A lysine projects from a helical stretch of the growth inhibitor PemK of Thioalkalivibrio, next to strands and a loop rich in glycine and proline. This is the site a nanobody is designed to cover. All structures and binding effects here come from calculation, and none from experiment.

The target, possibly one domain of the protein: MRRGDIVTVAAPGAYGKPRPAVVIQGDSLNQADPSSTIVALMTSAPVDAPLLRLTVPANEETGLRTTSQVQVNRILTLPVAKVGQTIGRLNDRQMVELNRLLAVVIGLT

The starting nanobody: EVQLVESGGGLVQAGGSLRLSCVASGITIRGIFLAWYRQPPGNERDWVATIYEEETDYADSVKGRFTVSRDNAKNTLYLQMNSLEPEDTATYYCWDLKRNIWGQGTLVTVSS

A model of the two together, with the target as the first chain:
Amino acid sequence: MRRGDIVTVAAPGAYGKPRPAVVIQGDSLNQADPSSTIVALMTSAPVDAPLLRLTVPANEETGLRTTSQVQVNRILTLPVAKVGQTIGRLNDRQMVELNRLLAVVIGLT
Amino acid sequence: EVQLVESGGGLVQAGGSLRLSCVASGITIRGIFLAWYRQPPGNERDWVATIYEEETDYADSVKGRFTVSRDNAKNTLYLQMNSLEPEDTATYYCWDLKRNIWGQGTLVTVSS
Repeated sequence: MRRGDIVTVAAPGAYGKPRPAVVIQGDSLNQADPSSTIVALMTSAPVDAPLLRLTVPANEETGLRTTSQVQVNRILTLPVAKVGQTIGRLNDRQMVELNRLLAVVIGLT
Repeated sequence: EVQLVESGGGLVQAGGSLRLSCVASGITIRGIFLAWYRQPPGNERDWVATIYEEETDYADSVKGRFTVSRDNAKNTLYLQMNSLEPEDTATYYCWDLKRNIWGQGTLVTVSS
């Protein structure tokens, strides 16, 4: 798996149903230690929160069945046993926006 | 070749119980994430329950009535279904998250 991949994950707690997420861990770490990765959860229950959400359309490239949002502030480290197959990925434009939102959310700006 | 094979479905009266089995072959179920889904007639597949190691979770509609478990020695995943209702009527599938592999399903019909 690579950064920007959309995958199905099993997150703990209120997220018990398997759901899509975006891989956000850097690829050097994905190669060096493949035992876990870092993801941002996705939801199909949209809210108008432009600093916290990236809207991602349902199409062949994303593999989503319905338009969804990346919950940029819901970051998890998961063992790879809880990460399914890649179903799609973000395009370059979406990756640029994701990176901007992550910098805001974790205070790098 | 990895396969999941469900069994234990059948006709049961409302209020009754059934235990479904999912036997895995070609893989060991120890340490993998597994789930039960169901597809009611004419509807899409709905999530029912998940199990990973000691962690379990359930859809709200089945919480308190269904219990997922596994027997690593028999390489088998179970779904104990109690207090069955007509809306539980569906084909039940087991699913391996990592491989995206489904069983063929087992039909459960709950009559009133």

Numbering runs sequentially along each chain rather than by an antibody scheme. In the starting model the lysine, target K82, meets binder Y52, E55 and L97, while the loop's P18 lies against binder F33, W47, T50 and W95. Each variant makes one substitution in the incumbent, the best design so far, and is compared with it.

What does L97W, in CDR3, do? It brings a large predicted loss. Leucine rests against target T8, K82 and G84, whereas the tryptophan variant cannot be placed reliably on the target. The indole may be too bulky for this spot.

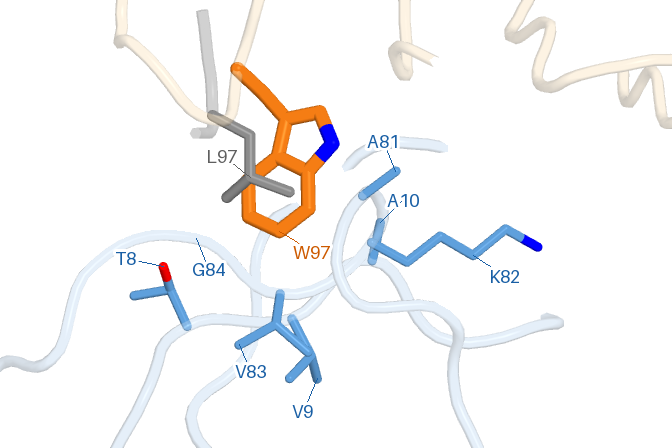
L97W near target T8, K82 and G84, with the old side chain gray, the new one orange and target residues blue. Throughout, dashed lines are the polar contacts of just the one model drawn; a bond that most other predictions lack is treated as absent in the text.

How does G31S, in CDR1, fare? The prediction is essentially unchanged. Glycine only grazes target A81 and serine makes no consistent contact, so the position seems peripheral. The starting design remains the incumbent.

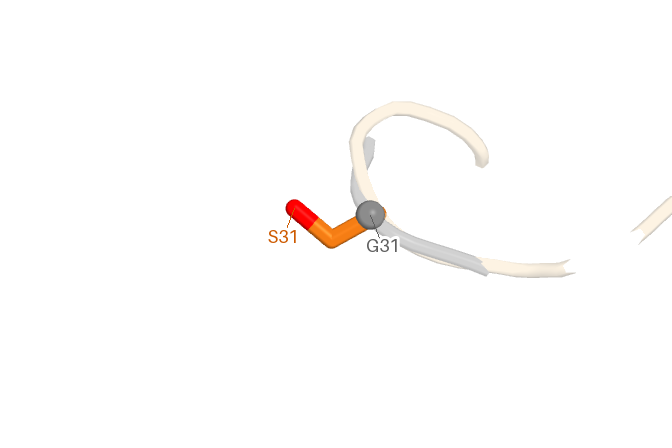
G31S, with no target residue close enough to draw.

What follows from L97F? A predicted loss. The ring keeps target K82 and G84, leaves T8, and reaches V9, A10, P18 and V83. Binder F33 picks up target Y15 and K82, and binder Y37 hydrogen-bonds to the G16 backbone, but F33 and W47 both lose P18, and W47 loses K17. The ring appears to gain its contacts by displacing its neighbors.

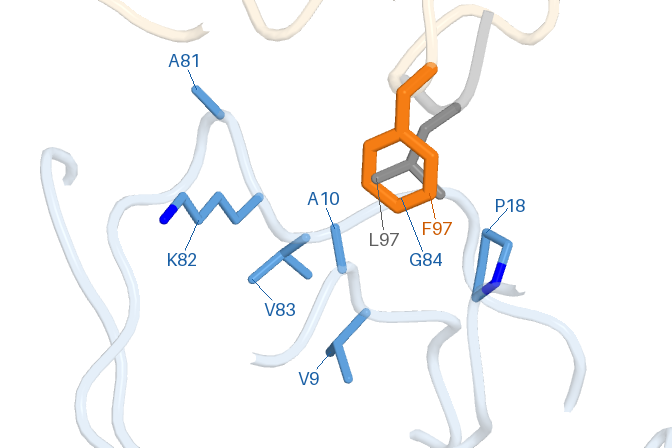
L97F among target V9, A10, P18 and K82.

What happens with F33Y, in CDR1? The result is a predicted loss. Phenylalanine lies on target A10 and P18; tyrosine keeps A10 but trades P18 for K82, and binder T50 also comes off P18. The hydroxyl may shift the ring away from the proline without adding a compensating bond.

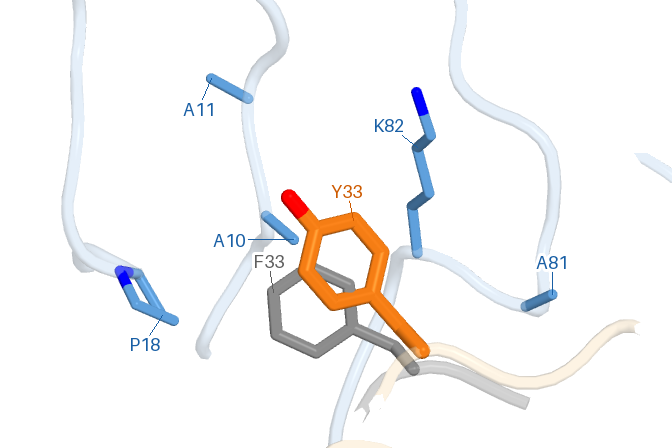
F33Y beside target A10, P18 and K82.

How does L97P compare? It gives a large predicted loss. Leucine's packing on target T8, K82 and G84 gives way to a main-chain hydrogen bond with Q85. Binder N100 reaches Q85, F33 reaches K82, and T50 swaps P18 for a bond to the G16 backbone. These additions apparently cannot replace leucine's nonpolar reach, and proline may also constrain CDR3.

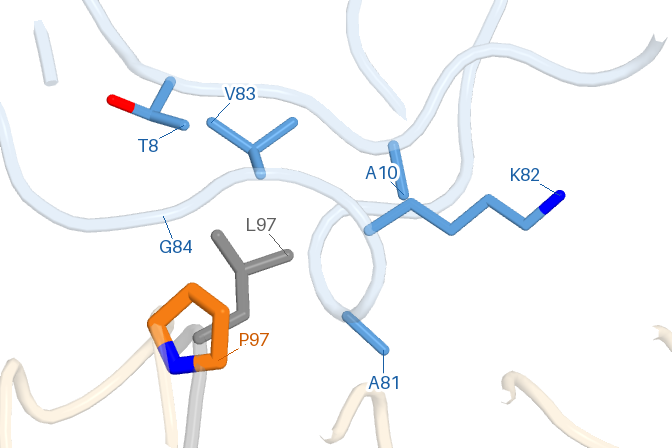
L97P near target T8, K82 and G84.

What about F33I? Here the predicted loss is large. Like tyrosine, isoleucine touches target A10 and K82 but misses P18. Binder T50 loses P18, Y52 loses A81, and L97 moves from T8 to A10. Hydrophobicity alone is evidently not enough at position 33.

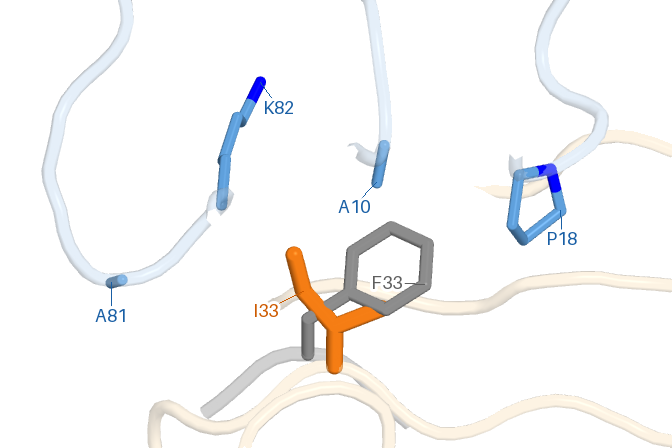
F33I beside target A10, P18 and K82.

What is the effect of E55W, in CDR2? A predicted loss results. Glutamate forms a salt bridge with target K82, while tryptophan lies along the loop at A11, P12, G13 and G16. Binder T50 again exchanges P18 for the G16 backbone. The added surface probably does not repay leaving the lysine without an acidic partner.

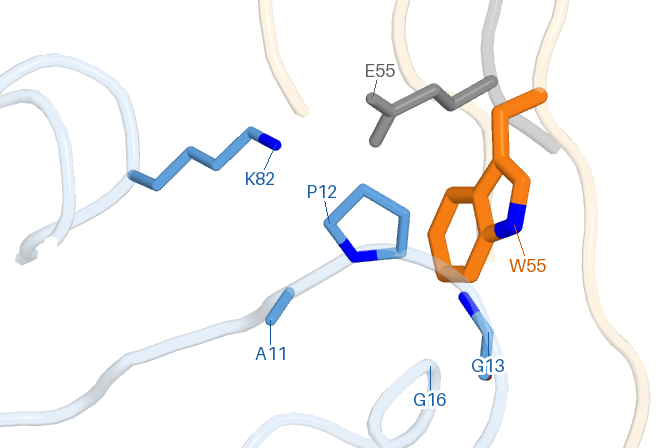
E55W with target P12, G13, G16 and K82.

What comes of D57S, also in CDR2? It yields a predicted gain and becomes the incumbent. Aspartate simply rests on target G16; serine keeps that contact and hydrogen-bonds to the backbone of G13. Glycines leave their main chain exposed, and a small neutral hydroxyl plausibly suits it better than a carboxylate with no charged partner.

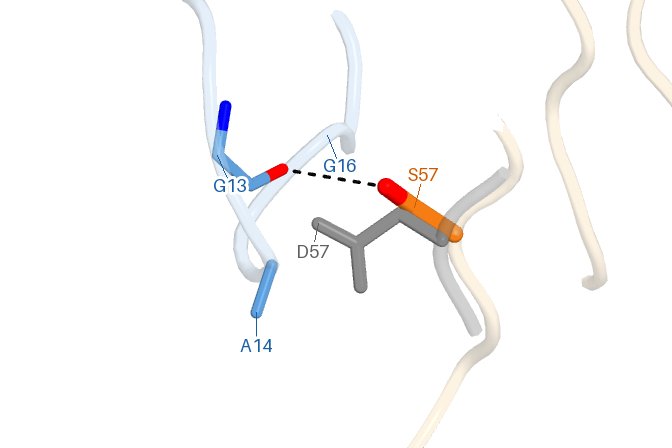
D57S near target G13, A14 and G16.

With S57 in place, what does L97F do? The predicted loss is now large. Where leucine holds target T8, K82 and G84, phenylalanine leaves the complex without a dependable arrangement. This again suggests a poor fit for aromatic rings here.

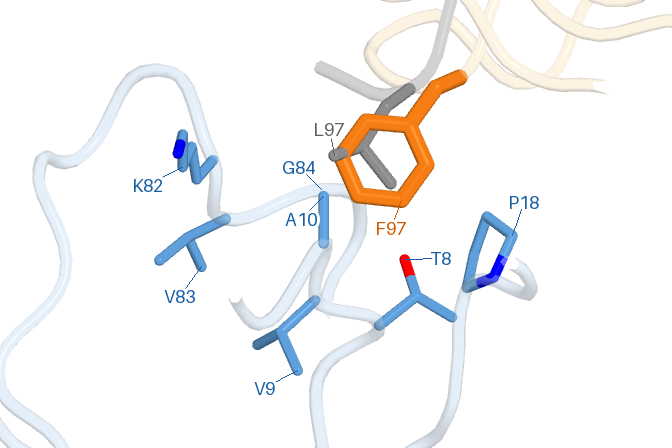
L97F near target T8, P18, K82 and G84.

How does F33E fare? A predicted gain makes it the incumbent, now carrying D57S/F33E. Glutamate gives up phenylalanine's contacts with target A10 and P18 to lie against K82 and form a salt bridge with it. Binder Y37 takes up P18, E55 adds P12, and T50 moves from P18 to bond with the G16 backbone, while Y52 loses A81 and L97 loses K82. Tyrosine and isoleucine also reached the lysine, so pairing with its charge is the likely difference.

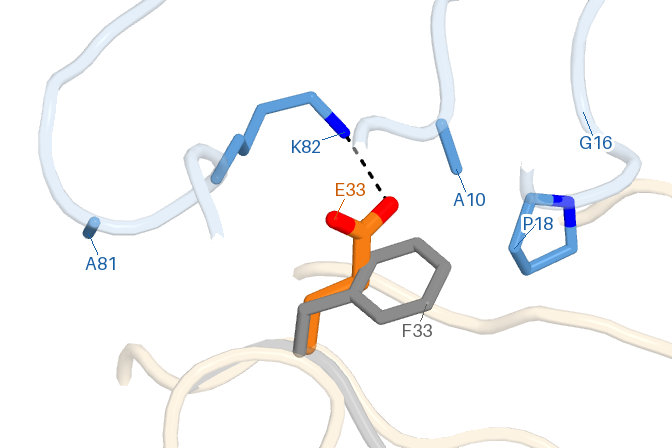
F33E with target A10, P18 and K82.

What does S57Y change? It causes a large predicted loss. In the incumbent's model, serine's only steady contact is now target G16. Tyrosine covers P12, G13 and G16 and bonds to the G13 backbone, but binder E33 loses K82, salt bridge included, and settles on A10. Y37 also leaves P18, while L97 gains A10 and K82. The larger residue seems to disturb more valuable contacts elsewhere.

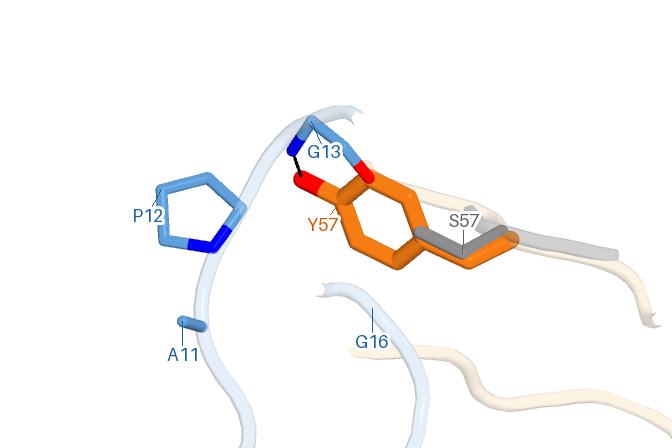
S57Y against target P12, G13 and G16.

And Y52R, in CDR2? This is a large predicted loss. Tyrosine lies against target K82, but with arginine no trustworthy binding mode emerges. Repulsion from the lysine and removal of the ring are both plausible causes.

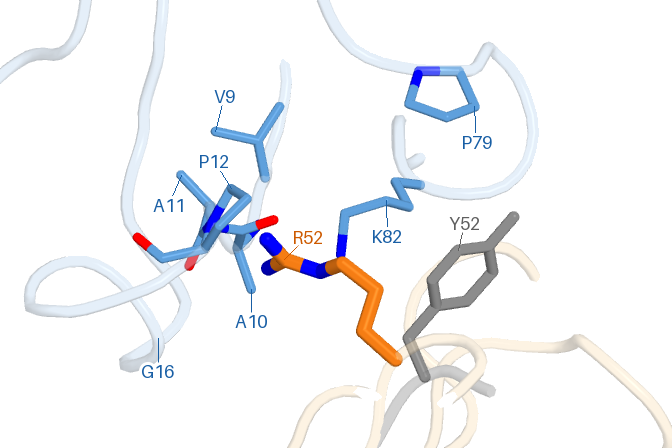
Y52R laid onto the earlier design's pose, near target P12, P79 and K82.

What happens with E33D? The model gives a large predicted loss. Aspartate still forms a salt bridge with target K82, but packs against A10 instead of the lysine. Binder L97 also gains A10, while E55 loses both P12 and its own salt bridge to K82, and Y37 loses P18. With one methylene fewer, the acid probably reaches the lysine only at its neighbors' expense.

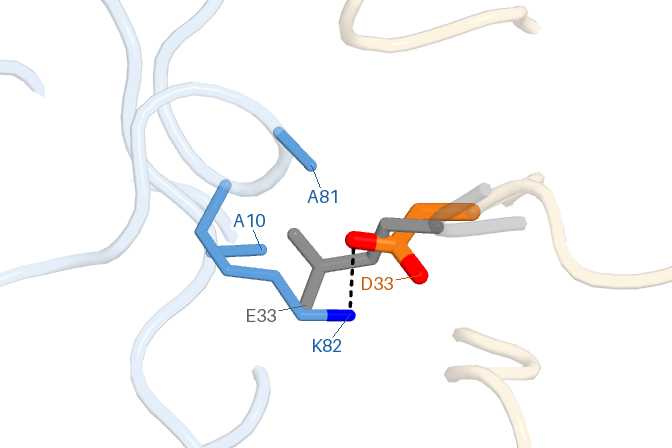
E33D beside target A10, A81 and K82.

How does Y52A turn out? It produces a large predicted loss. Tyrosine's contact with target K82 disappears, and alanine makes no lasting one. Binder Y37 loses P18, L97 shifts from V9 to G84, and W95 gains T8. As alanine brings no charge, the missing ring itself seems to matter.

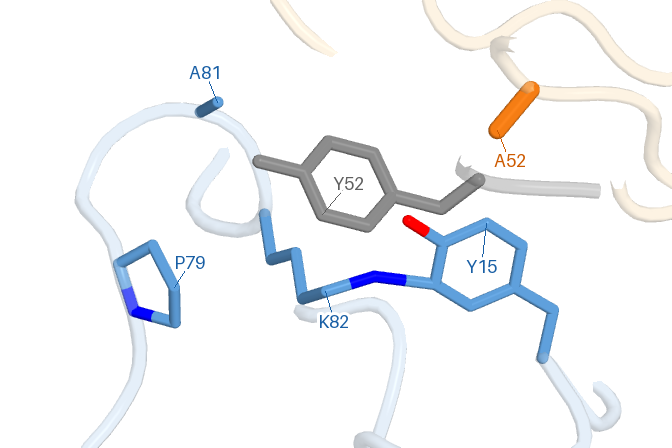
Y52A near target P79, A81 and K82.

What about Y52W? The predicted outcome is about level, so the incumbent keeps Y52. Tryptophan preserves the contact with target K82 and adds A81, though binder E55 loses its salt bridge. The two effects may offset each other, and either ring seems able to support the lysine's hydrocarbon stem.

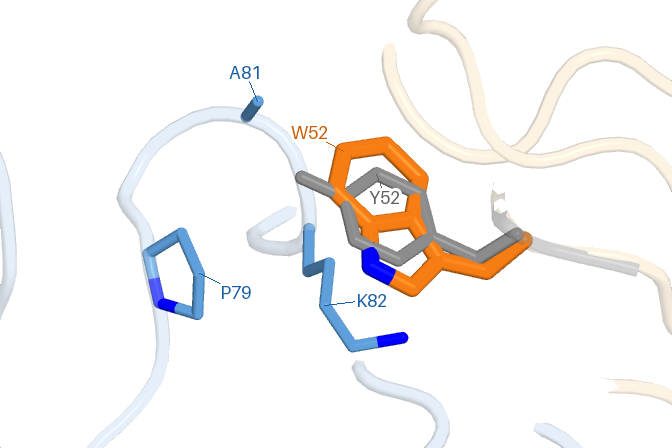
Y52W near target P79, A81 and K82.

What follows from W95H, in CDR3? A large predicted loss. Tryptophan lies on target P18, and the histidine variant finds no convincing placement. Proline packs well on broad aromatic faces, which the smaller, more polar imidazole probably cannot supply.

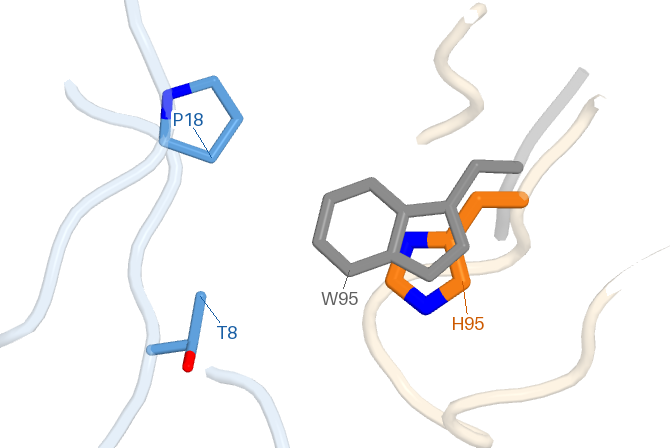
W95H near target T8 and P18.

How does L97T fare? It leads to a large predicted loss. In the incumbent, leucine sits against target V9 and P18; with threonine the model cannot settle on a complex. A shorter, polar side chain likely leaves this nonpolar patch poorly filled.

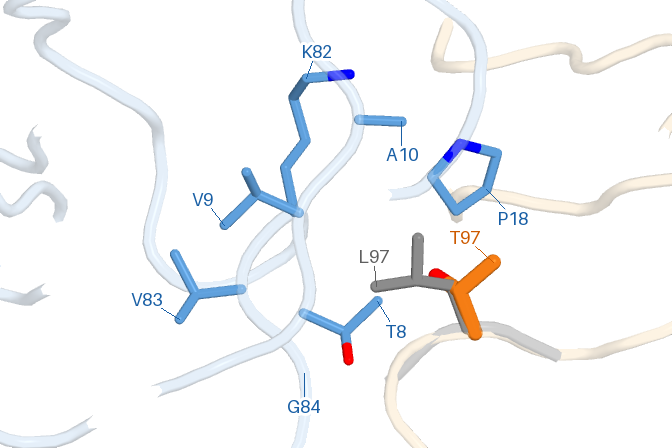
L97T laid onto the earlier design's pose, near target V9, A10 and P18.

The best design overall is D57S/F33E, a predicted gain over the start, with an interface modelled at moderate confidence.

Its sequence: EVQLVESGGGLVQAGGSLRLSCVASGITIRGIELAWYRQPPGNERDWVATIYEEETSYADSVKGRFTVSRDNAKNTLYLQMNSLEPEDTATYYCWDLKRNIWGQGTLVTVSS

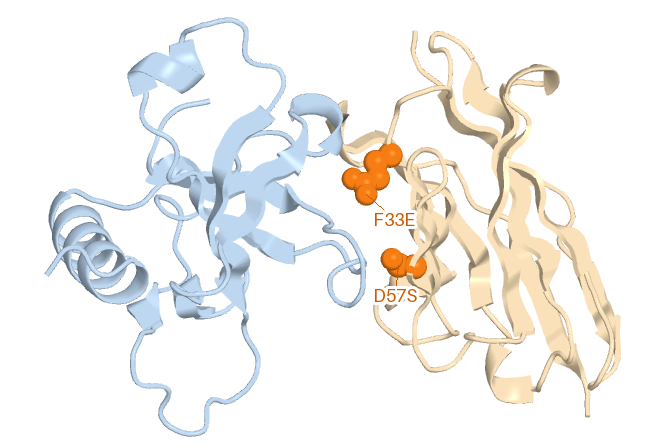
The final complex, with the target pale blue, the binder pale orange and the side chains of D57S/F33E as orange spheres.

What, then, does this target want? Around target K82, the predictions favor glutamates at binder positions 33 and 55 and an aromatic ring, tyrosine or tryptophan, at 52. Around target P18, they favor tryptophan at 95 and leucine at 97, which also touches V9, with framework Y37 and W47 completing the packing. Along the glycine-rich loop they favor a small neutral residue, serine, at 57. Binder T50 bonds to the backbone of target G16, and K98 to that of V80 and V83, although these positions, like 37 and 47, were never varied.

The predictions disfavor aspartate, tyrosine or isoleucine at 33, arginine or alanine at 52, bulky rings at 55 and 57, histidine at 95, and every replacement tried for L97. Extra contacts are a poor guide when they come at the cost of charge pairing with K82 or packing around P18.